Researcher: The target is the chemotaxis protein CheW from Bacillales: MGSKDEQYVVFAINQNLYAISIHDVSEIIRMQTVKWVPNSREEFLGVIHLREHIIPIISLHRIFSEDEKTIDSKTRMIVLQTNGQEFGFVVDEVDHVMFLSEKHISPAPHLSQSEWITGVYHHNEKTIALLNLQTLLQQVDVQKALA

The starting nanobody, numbered sequentially along its chain, is: QVQLVESGGGLVQPGGSLRLSCAASGFEFILTAMNWVRQPPGKGLEWVSGISGIRGFTTYADSVEGRFTIIRDNDKKMVYLQMTSLKTEDTAVYYCAKDKPYSSSPRYSLEDLESEGQGTQVTVSS

In silico complex, binder last:
């Protein structure tokens, strides 16, 4: 970990702020109709069709065991592409883009015991949790998509 | 404060080329889909082309596909429209437009566009 800053997309789930590296983001879109898939995990909302691709969509509310908000004009889908795999999730709002200095990022608190968080950014009274995309990829069962 | 400033229009002959420019400021440019729309004489606005934020996926109206190229430069906060093989029906005032905040996919619906510039005139005639 150097002193190099990286640009992150900051978004909200209820009252909490989360961030992902912009290099992992393909697109941020308005809500589209999600095609439900029977007998899938609860956190898997279904799929969307975007640019000739079928993209699995998961609910961060369900993964975080948080109350779901009614979809409104601020609701967005964030489409990610990492390690050659695409998936997306629904967020309540995209807050902003910012550079996060590594010097203000600490490891996820042991007391939280959350596997979804790789670190916590704290600066200027803002607390932003950095998402663990590897863990989220396992939730959409992408490794078993060949079955 | 959102500002969109178009330039590069002019008078050209059919078959000619022009490159329009749009300078943008006052919003999260990299997260915002950008569009070109045009208003032909005596007609309403019509969507021409869009380019997504972040990865820059492009879309085109059928009437311009293969002739026009939309390009963005996130570092300079610029959008361009490279027009070739121009036709008299391309005569219009061209506007640069941004999508709603934090929407990086362009939309065909004009009601989803939040802001437009003052426009630049393109005239294609013999």
């Amino acid at each position: 970990m150097g002193s190099k800053d990286e640009q992150y997309v900051v978004f909200a789930i209820n009252q909490n702020l989360y961030a992902i590296s912009i290099h992992d983001v393909s697109e941020i879109i308005r809500m589209q109709t999600v095609k439900w898939v029977p007998n899938s995990r609860e956190e898997f909302l279904g799929v969307i069709h975007l640019r000739e691709h079928i993209i699995p969509i998961i609910s961060l509310h369900r993964i975080f065991s948080e109350d779901e908000k009614t979809i409104d004009s601020k609701t967005r889908m964030i489409v990610l592409q990492t390690n050659g795999q695409e998936f997306g999730f629904v967020v309540d709002e995209v807050d902003h883009v910012m550079f996060l200095s590594e010097k203000h990022i600490s490891p996820a608190p042991h007391l939280s015991q959350s596997e979804w968080i790789t670190g916590v950014y704290h600066h200027n009274e803002k607390t932003i949790a950095l998402l663990n995309l590897q863990t989220l990829l396992q939730q959409v069962d992408v490794q078993k998509a060949l079955a | 404060q959102v500002q969109l400033v178009e330039s590069g229009g002019g008078l050209v002959q059919p078959g000619g080329s022009l490159r329009l420019s749009c300078a943008a400021s006052g919003f999260e440019f990299i997260l915002t889909a950008m569009n070109w729309v045009r208003q032909p004489p005596g007609k309403g606005l019509e969507w021409v082309s869009g380019i997504s934020g972040i990865r820059g996926f492009t879309t085109y109206a059928d009437s311009v596909e293969g002739r026009f190229t939309i390009i963005r430069d996130n570092d300079k906060k610029m959008v361009y429209l490279q027009m070739t093989s121009l036709k008299t029906e391309d005569t219009a005032v061209y506007y640069c437009a941004k999508d709603k905040p934090y929407s990086s996919s362009p939309r065909y619906s004009l009601e989803d566009l939040e802001s437009e510039g003052q426009g630049t005139q393109v005239t294609v005639s013999s």

Modeller: Every structure and binding effect here is computed, not measured.

Researcher: Does the L31S/R107G design show enhanced affinity over the starting sequence?

Modeller: No, predicted affinity is diminished. Binder Leu31 rests against target Ile28 and Val97, whereas serine only grazes Val97. Glycine removes a like-charge pairing with target Arg30, but the lost hydrophobic packing probably outweighs that relief.

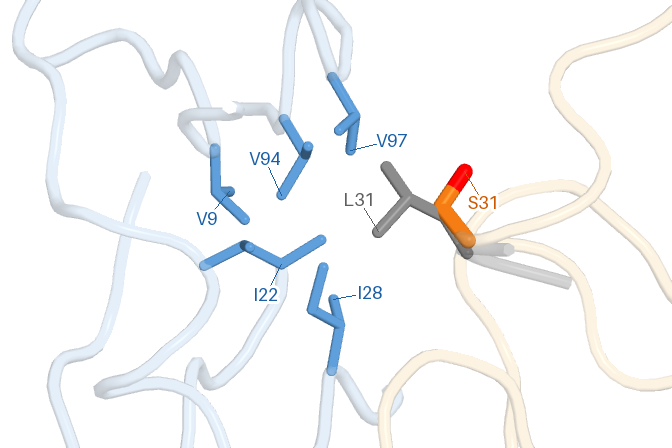
L31S beside target Ile28 and Val97, with the old side chain gray, the new one orange and target residues blue. Only one of the repeated predictions is pictured each time, with dashes for its possible hydrogen bonds; the text follows the consensus of the predictions, so the two can differ.

Researcher: Suppose I54G/P101W/S105L is introduced instead. What happens to binding?

Modeller: It probably weakens sharply. In the parent sequence, Ile54 covers target Val25 and Ile28, Pro101's backbone hydrogen-bonds to target Arg76, and Ser105 bonds to target Glu27. The design cannot be placed reliably, so the cause is unclear.

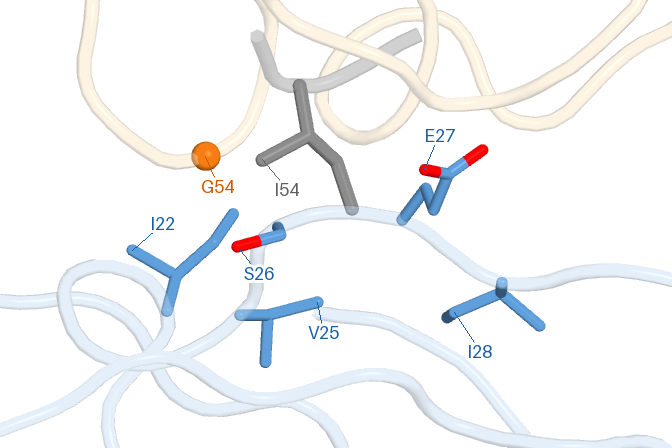
I54G beside target Val25 and Ile28.

Researcher: Is P101F/Y102L neutral as far as binding goes?

Modeller: No, it is predicted to be beneficial, and this becomes the parent sequence. Binder Phe101 trades proline's backbone bond to target Arg76 for packing against Arg30, plausibly because aromatic rings suit arginine's flat face. Binder Leu102 keeps tyrosine's contacts with target Arg76 and Val94 but loses Asp95 and His96, the latter now met by binder Glu28.

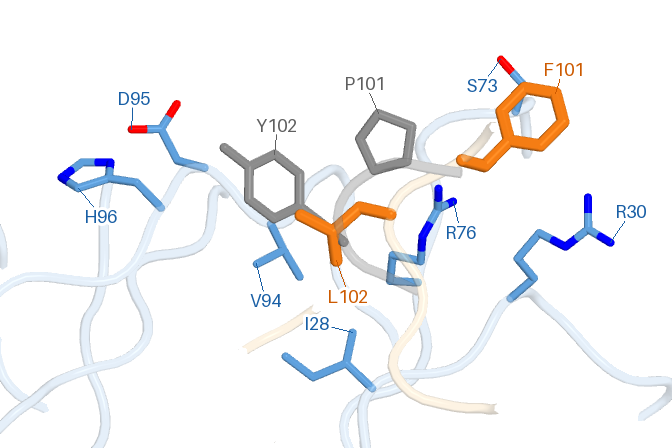
P101F/Y102L beside target Arg30, Arg76 and Val94.

Researcher: How does E28H/R55L/F101E stack up against the parent sequence?

Modeller: Behind it in predicted binding. Binder Leu55 cannot make arginine's hydrogen bonds to target Val25 and Gln81. Binder Glu101 leaves target Arg30 for a salt bridge with Arg76, and binder His28 adds contact with target Val97, apparently without compensating.

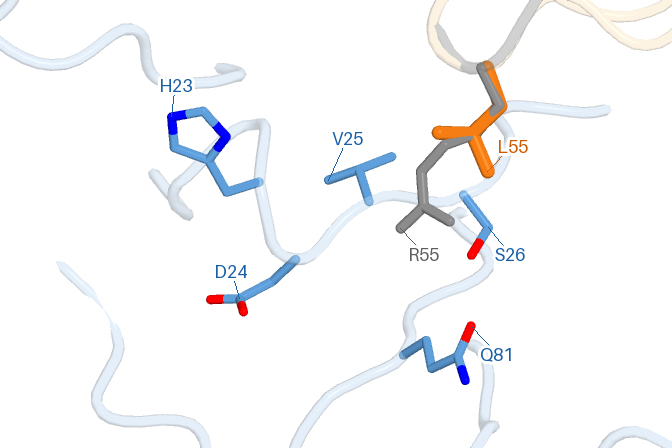
R55L beside target Val25, Ser26 and Gln81.

Researcher: I'm deciding whether to order F57Y/R107N. Does it bind better or worse than the parent sequence?

Modeller: Better, by prediction, so both replacements carry forward. Binder Tyr57 leans on target Arg51 as phenylalanine does. Binder Asn107 just brushes target Arg30, and removing the positive charge there may ease repulsion, though neither replacement is tested alone.

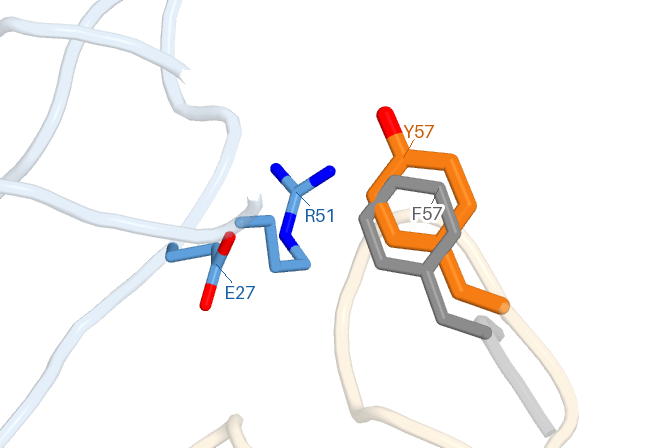
F57Y beside target Glu27 and Arg51.

Researcher: Does I30R/R55H/S104I enhance affinity?

Modeller: No, predicted affinity is greatly diminished. The parent sequence uses Ile30 against target Ile22 and Val97, while Arg55 and Ser104 hydrogen-bond to the target backbone. Disturbing all three may be too much, but no dependable arrangement emerges to show the new contacts.

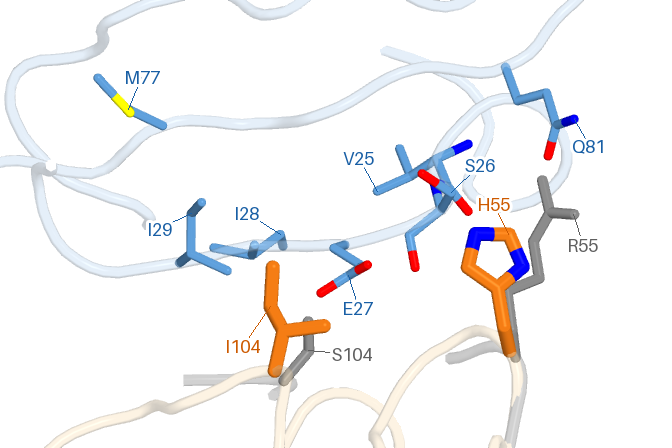
R55H/S104I laid onto the parent sequence's pose, beside target Val25, Ser26 and Ile28.

Researcher: Suppose Y57F/L102Y goes in. What happens to binding?

Modeller: It is expected to weaken greatly. Binder Phe57 still meets target Arg51, and binder Tyr102 keeps the backbone bond to target Arg76. However, binder positions 102 and 31 lose target Ile28, and binder Phe101 leaves target Arg30. Perhaps the bulkier tyrosine unsettles neighbouring packing.

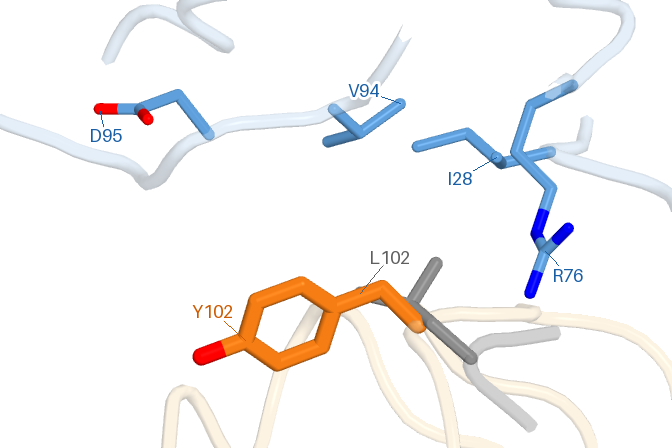
L102Y beside target Ile28, Arg76 and Val94.

Researcher: Is R55N/S103K a neutral change?

Modeller: No, it is modelled as highly detrimental. Binder Asn55 bonds to target Ser26 and Glu27, replacing arginine's bonds to the His23 and Val25 backbone. Binder Lys103, unlike the scarcely engaged serine, presses against target Arg30, where its positive charge may be unwelcome.

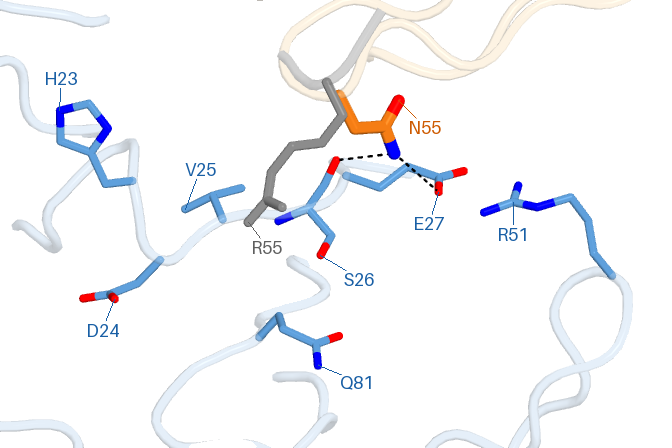
R55N beside target His23, Val25, Ser26 and Glu27.

Researcher: How does S104T/P106I/S109N compare with the parent sequence?

Modeller: Ahead in predicted binding, making it the new parent sequence. Binder Thr104 preserves serine's packing and backbone bonds with target Ile28, while binder positions 106 and 109 make no lasting contact before or after. Binder Ile54 exchanges target Glu27 for Ile22. Threonine's preference for extended backbones might help, but the contacts don't clearly explain the gain.

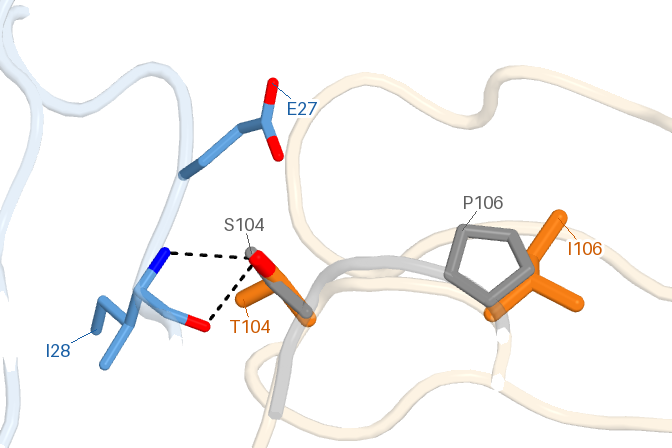
S104T/P106I with target Glu27 and Ile28.

Researcher: I'm considering ordering R55G/S105Y. Does it bind better or worse?

Modeller: Worse; predicted binding drops. Binder Tyr105 swaps serine's hydrogen bond to target Glu27 for contact with Ile29, Leu50 and Arg51. Binder Gly55 loses arginine's bond to target Val25 and hardly reaches Ser26, which may be the greater cost.

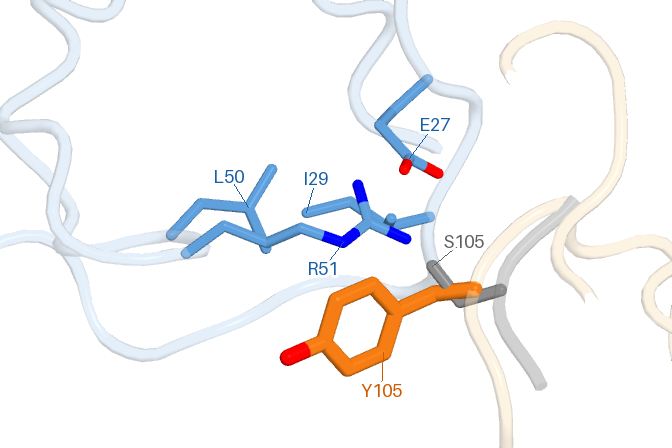
S105Y beside target Glu27, Ile29, Leu50 and Arg51.

Researcher: Does I30M/L31W show enhanced affinity?

Modeller: No, computed affinity falls steeply. Binder Trp31 extends leucine's contacts to target Val9, Ile22 and Val25, but binder Met30 lets go of target Ile22 and Val97, and binder Ile54 loses its packing too. The large ring seems to crowd out its neighbours.

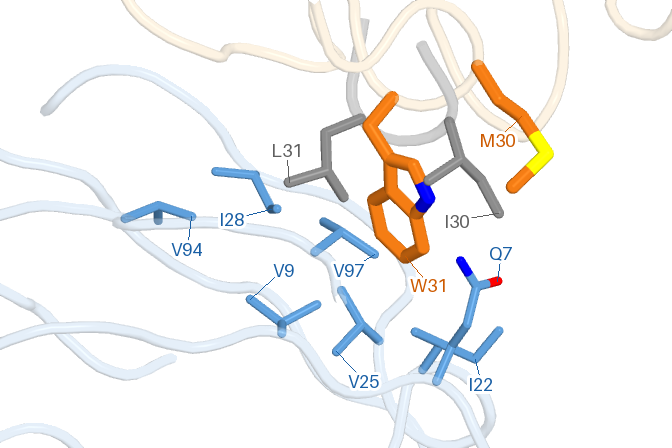
I30M/L31W beside target Val9, Ile22, Val25 and Val97.

Researcher: Suppose L31Q/Y57E/S103D is introduced. How does binding respond?

Modeller: It likely weakens a great deal. Binder Asp103 gains salt bridges to target Arg30 and Arg76, yet binder Gln31 loses target Ile28 and binder Glu57 loses target Arg51. Charge pairing apparently cannot make up for the leucine and aromatic packing.

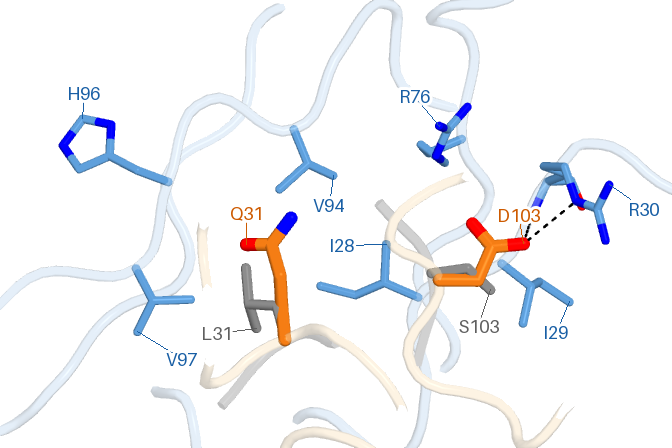
L31Q/S103D beside target Ile28, Arg30, Arg76 and Val97.

Researcher: Is I30Y/S105Q neutral for binding?

Modeller: No, it is predicted to be detrimental. Binder Tyr30 keeps target Ile22 but not Val97, and binder Gln105 leaves target Glu27 for Ile29 and the Arg30 backbone. Binder Arg55 also loses target Val25 and Ser26, suggesting a disturbance beyond the replaced positions.

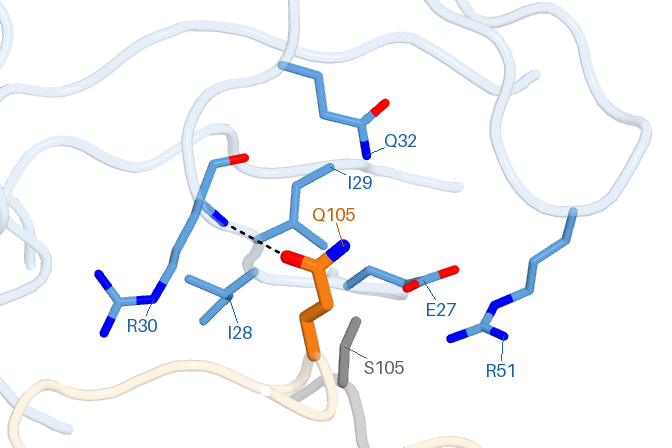
S105Q beside target Glu27, Ile29 and Arg30.

Researcher: How does I54F/R55G stack up?

Modeller: Far behind the parent sequence in modelled binding. Binder Phe54 retains target Ile22 and Val25 and adds Ser26, but binder Gly55 keeps none of arginine's contacts. Extra hydrophobic bulk seems a poor substitute for the hydrogen bond to the target backbone.

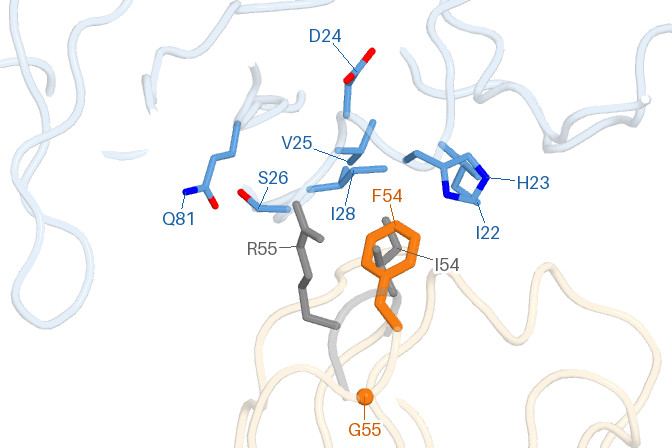
I54F/R55G beside target Ile22, Val25 and Ser26.

Researcher: If I order R55T/S103Y, should I expect better or worse binding?

Modeller: Much worse, by prediction. Binder Tyr103 gains packing against target Ile29 and Arg30. Binder Thr55 still touches target Ser26 but loses the Val25 bond, presumably for lack of reach, and binder Ile30 slips off target Val97.

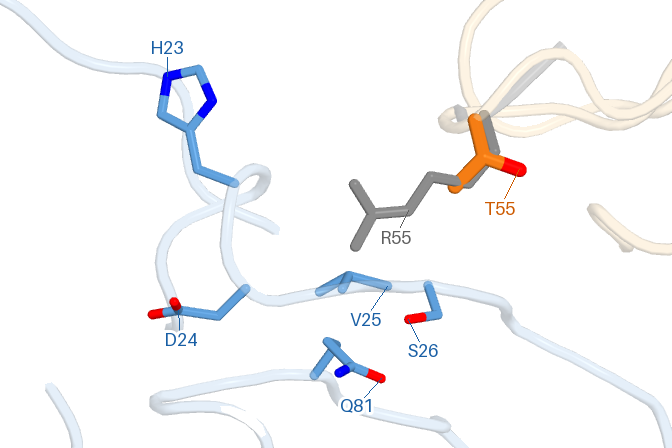
R55T beside target Val25 and Ser26.

Researcher: Does S105Y/N107W enhance affinity over the parent sequence?

Modeller: No, predicted affinity is comparable, so the parent sequence stays. Binder Tyr105 lies against target Glu27, Ile29, Leu50 and Arg51, and binder Trp107 reaches target Ile29 and Gln32. Serine's bond to target Glu27 passes to binder Thr104. This surface appears to accept large rings without rewarding them.

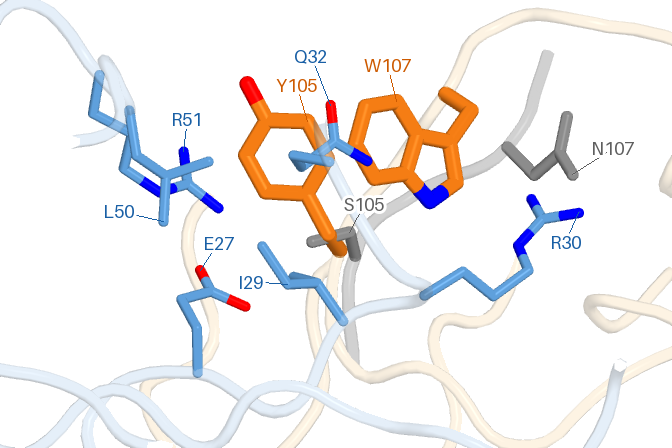
S105Y/N107W beside target Glu27, Ile29, Gln32 and Arg51.

Researcher: Which design is best overall?

Modeller: The one carrying F57Y/P101F/Y102L/S104T/P106I/R107N/S109N, which has a confidently modelled interface and is predicted to bind far better than the start: QVQLVESGGGLVQPGGSLRLSCAASGFEFILTAMNWVRQPPGKGLEWVSGISGIRGYTTYADSVEGRFTIIRDNDKKMVYLQMTSLKTEDTAVYYCAKDKFLSTSINYNLEDLESEGQGTQVTVSS

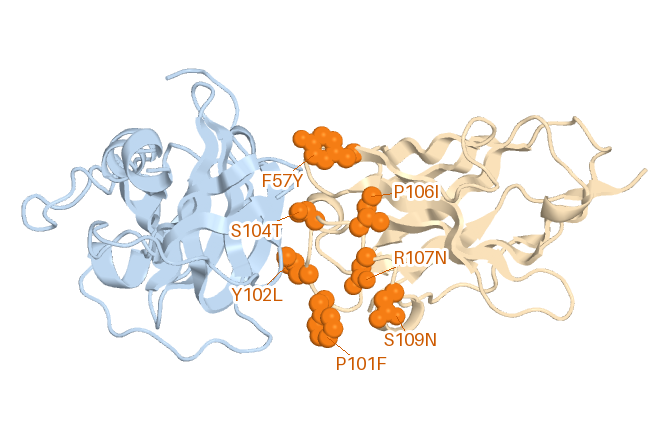
The final complex, with the target pale blue, the binder pale orange and side chains that differ from the start as orange spheres.

Researcher: What does this target want from a binder?

Modeller: The replacements come in groups, so individual roles are inferred. The predictions favor aliphatic side chains at binder positions 30, 31 and 54, covering target Ile22, Val25, Ile28 and Val97. They also favor binder Arg55, a long hydrogen-bond donor reaching the target Val25 backbone; every design replacing it falls behind.

Elsewhere they favor aromatic binder residues against target arginines, Tyr57 on Arg51 and Phe101 on Arg30, with binder Leu102 against target Val94. Small hydroxyl-bearing residues suit binder positions 104 and 105, bonding to the target's Ile28 backbone and Glu27, although 105 can accommodate tyrosine.

They argue against positive charge near target Arg30, polar or oversized side chains at binder position 31, and giving up established contacts to gain new ones.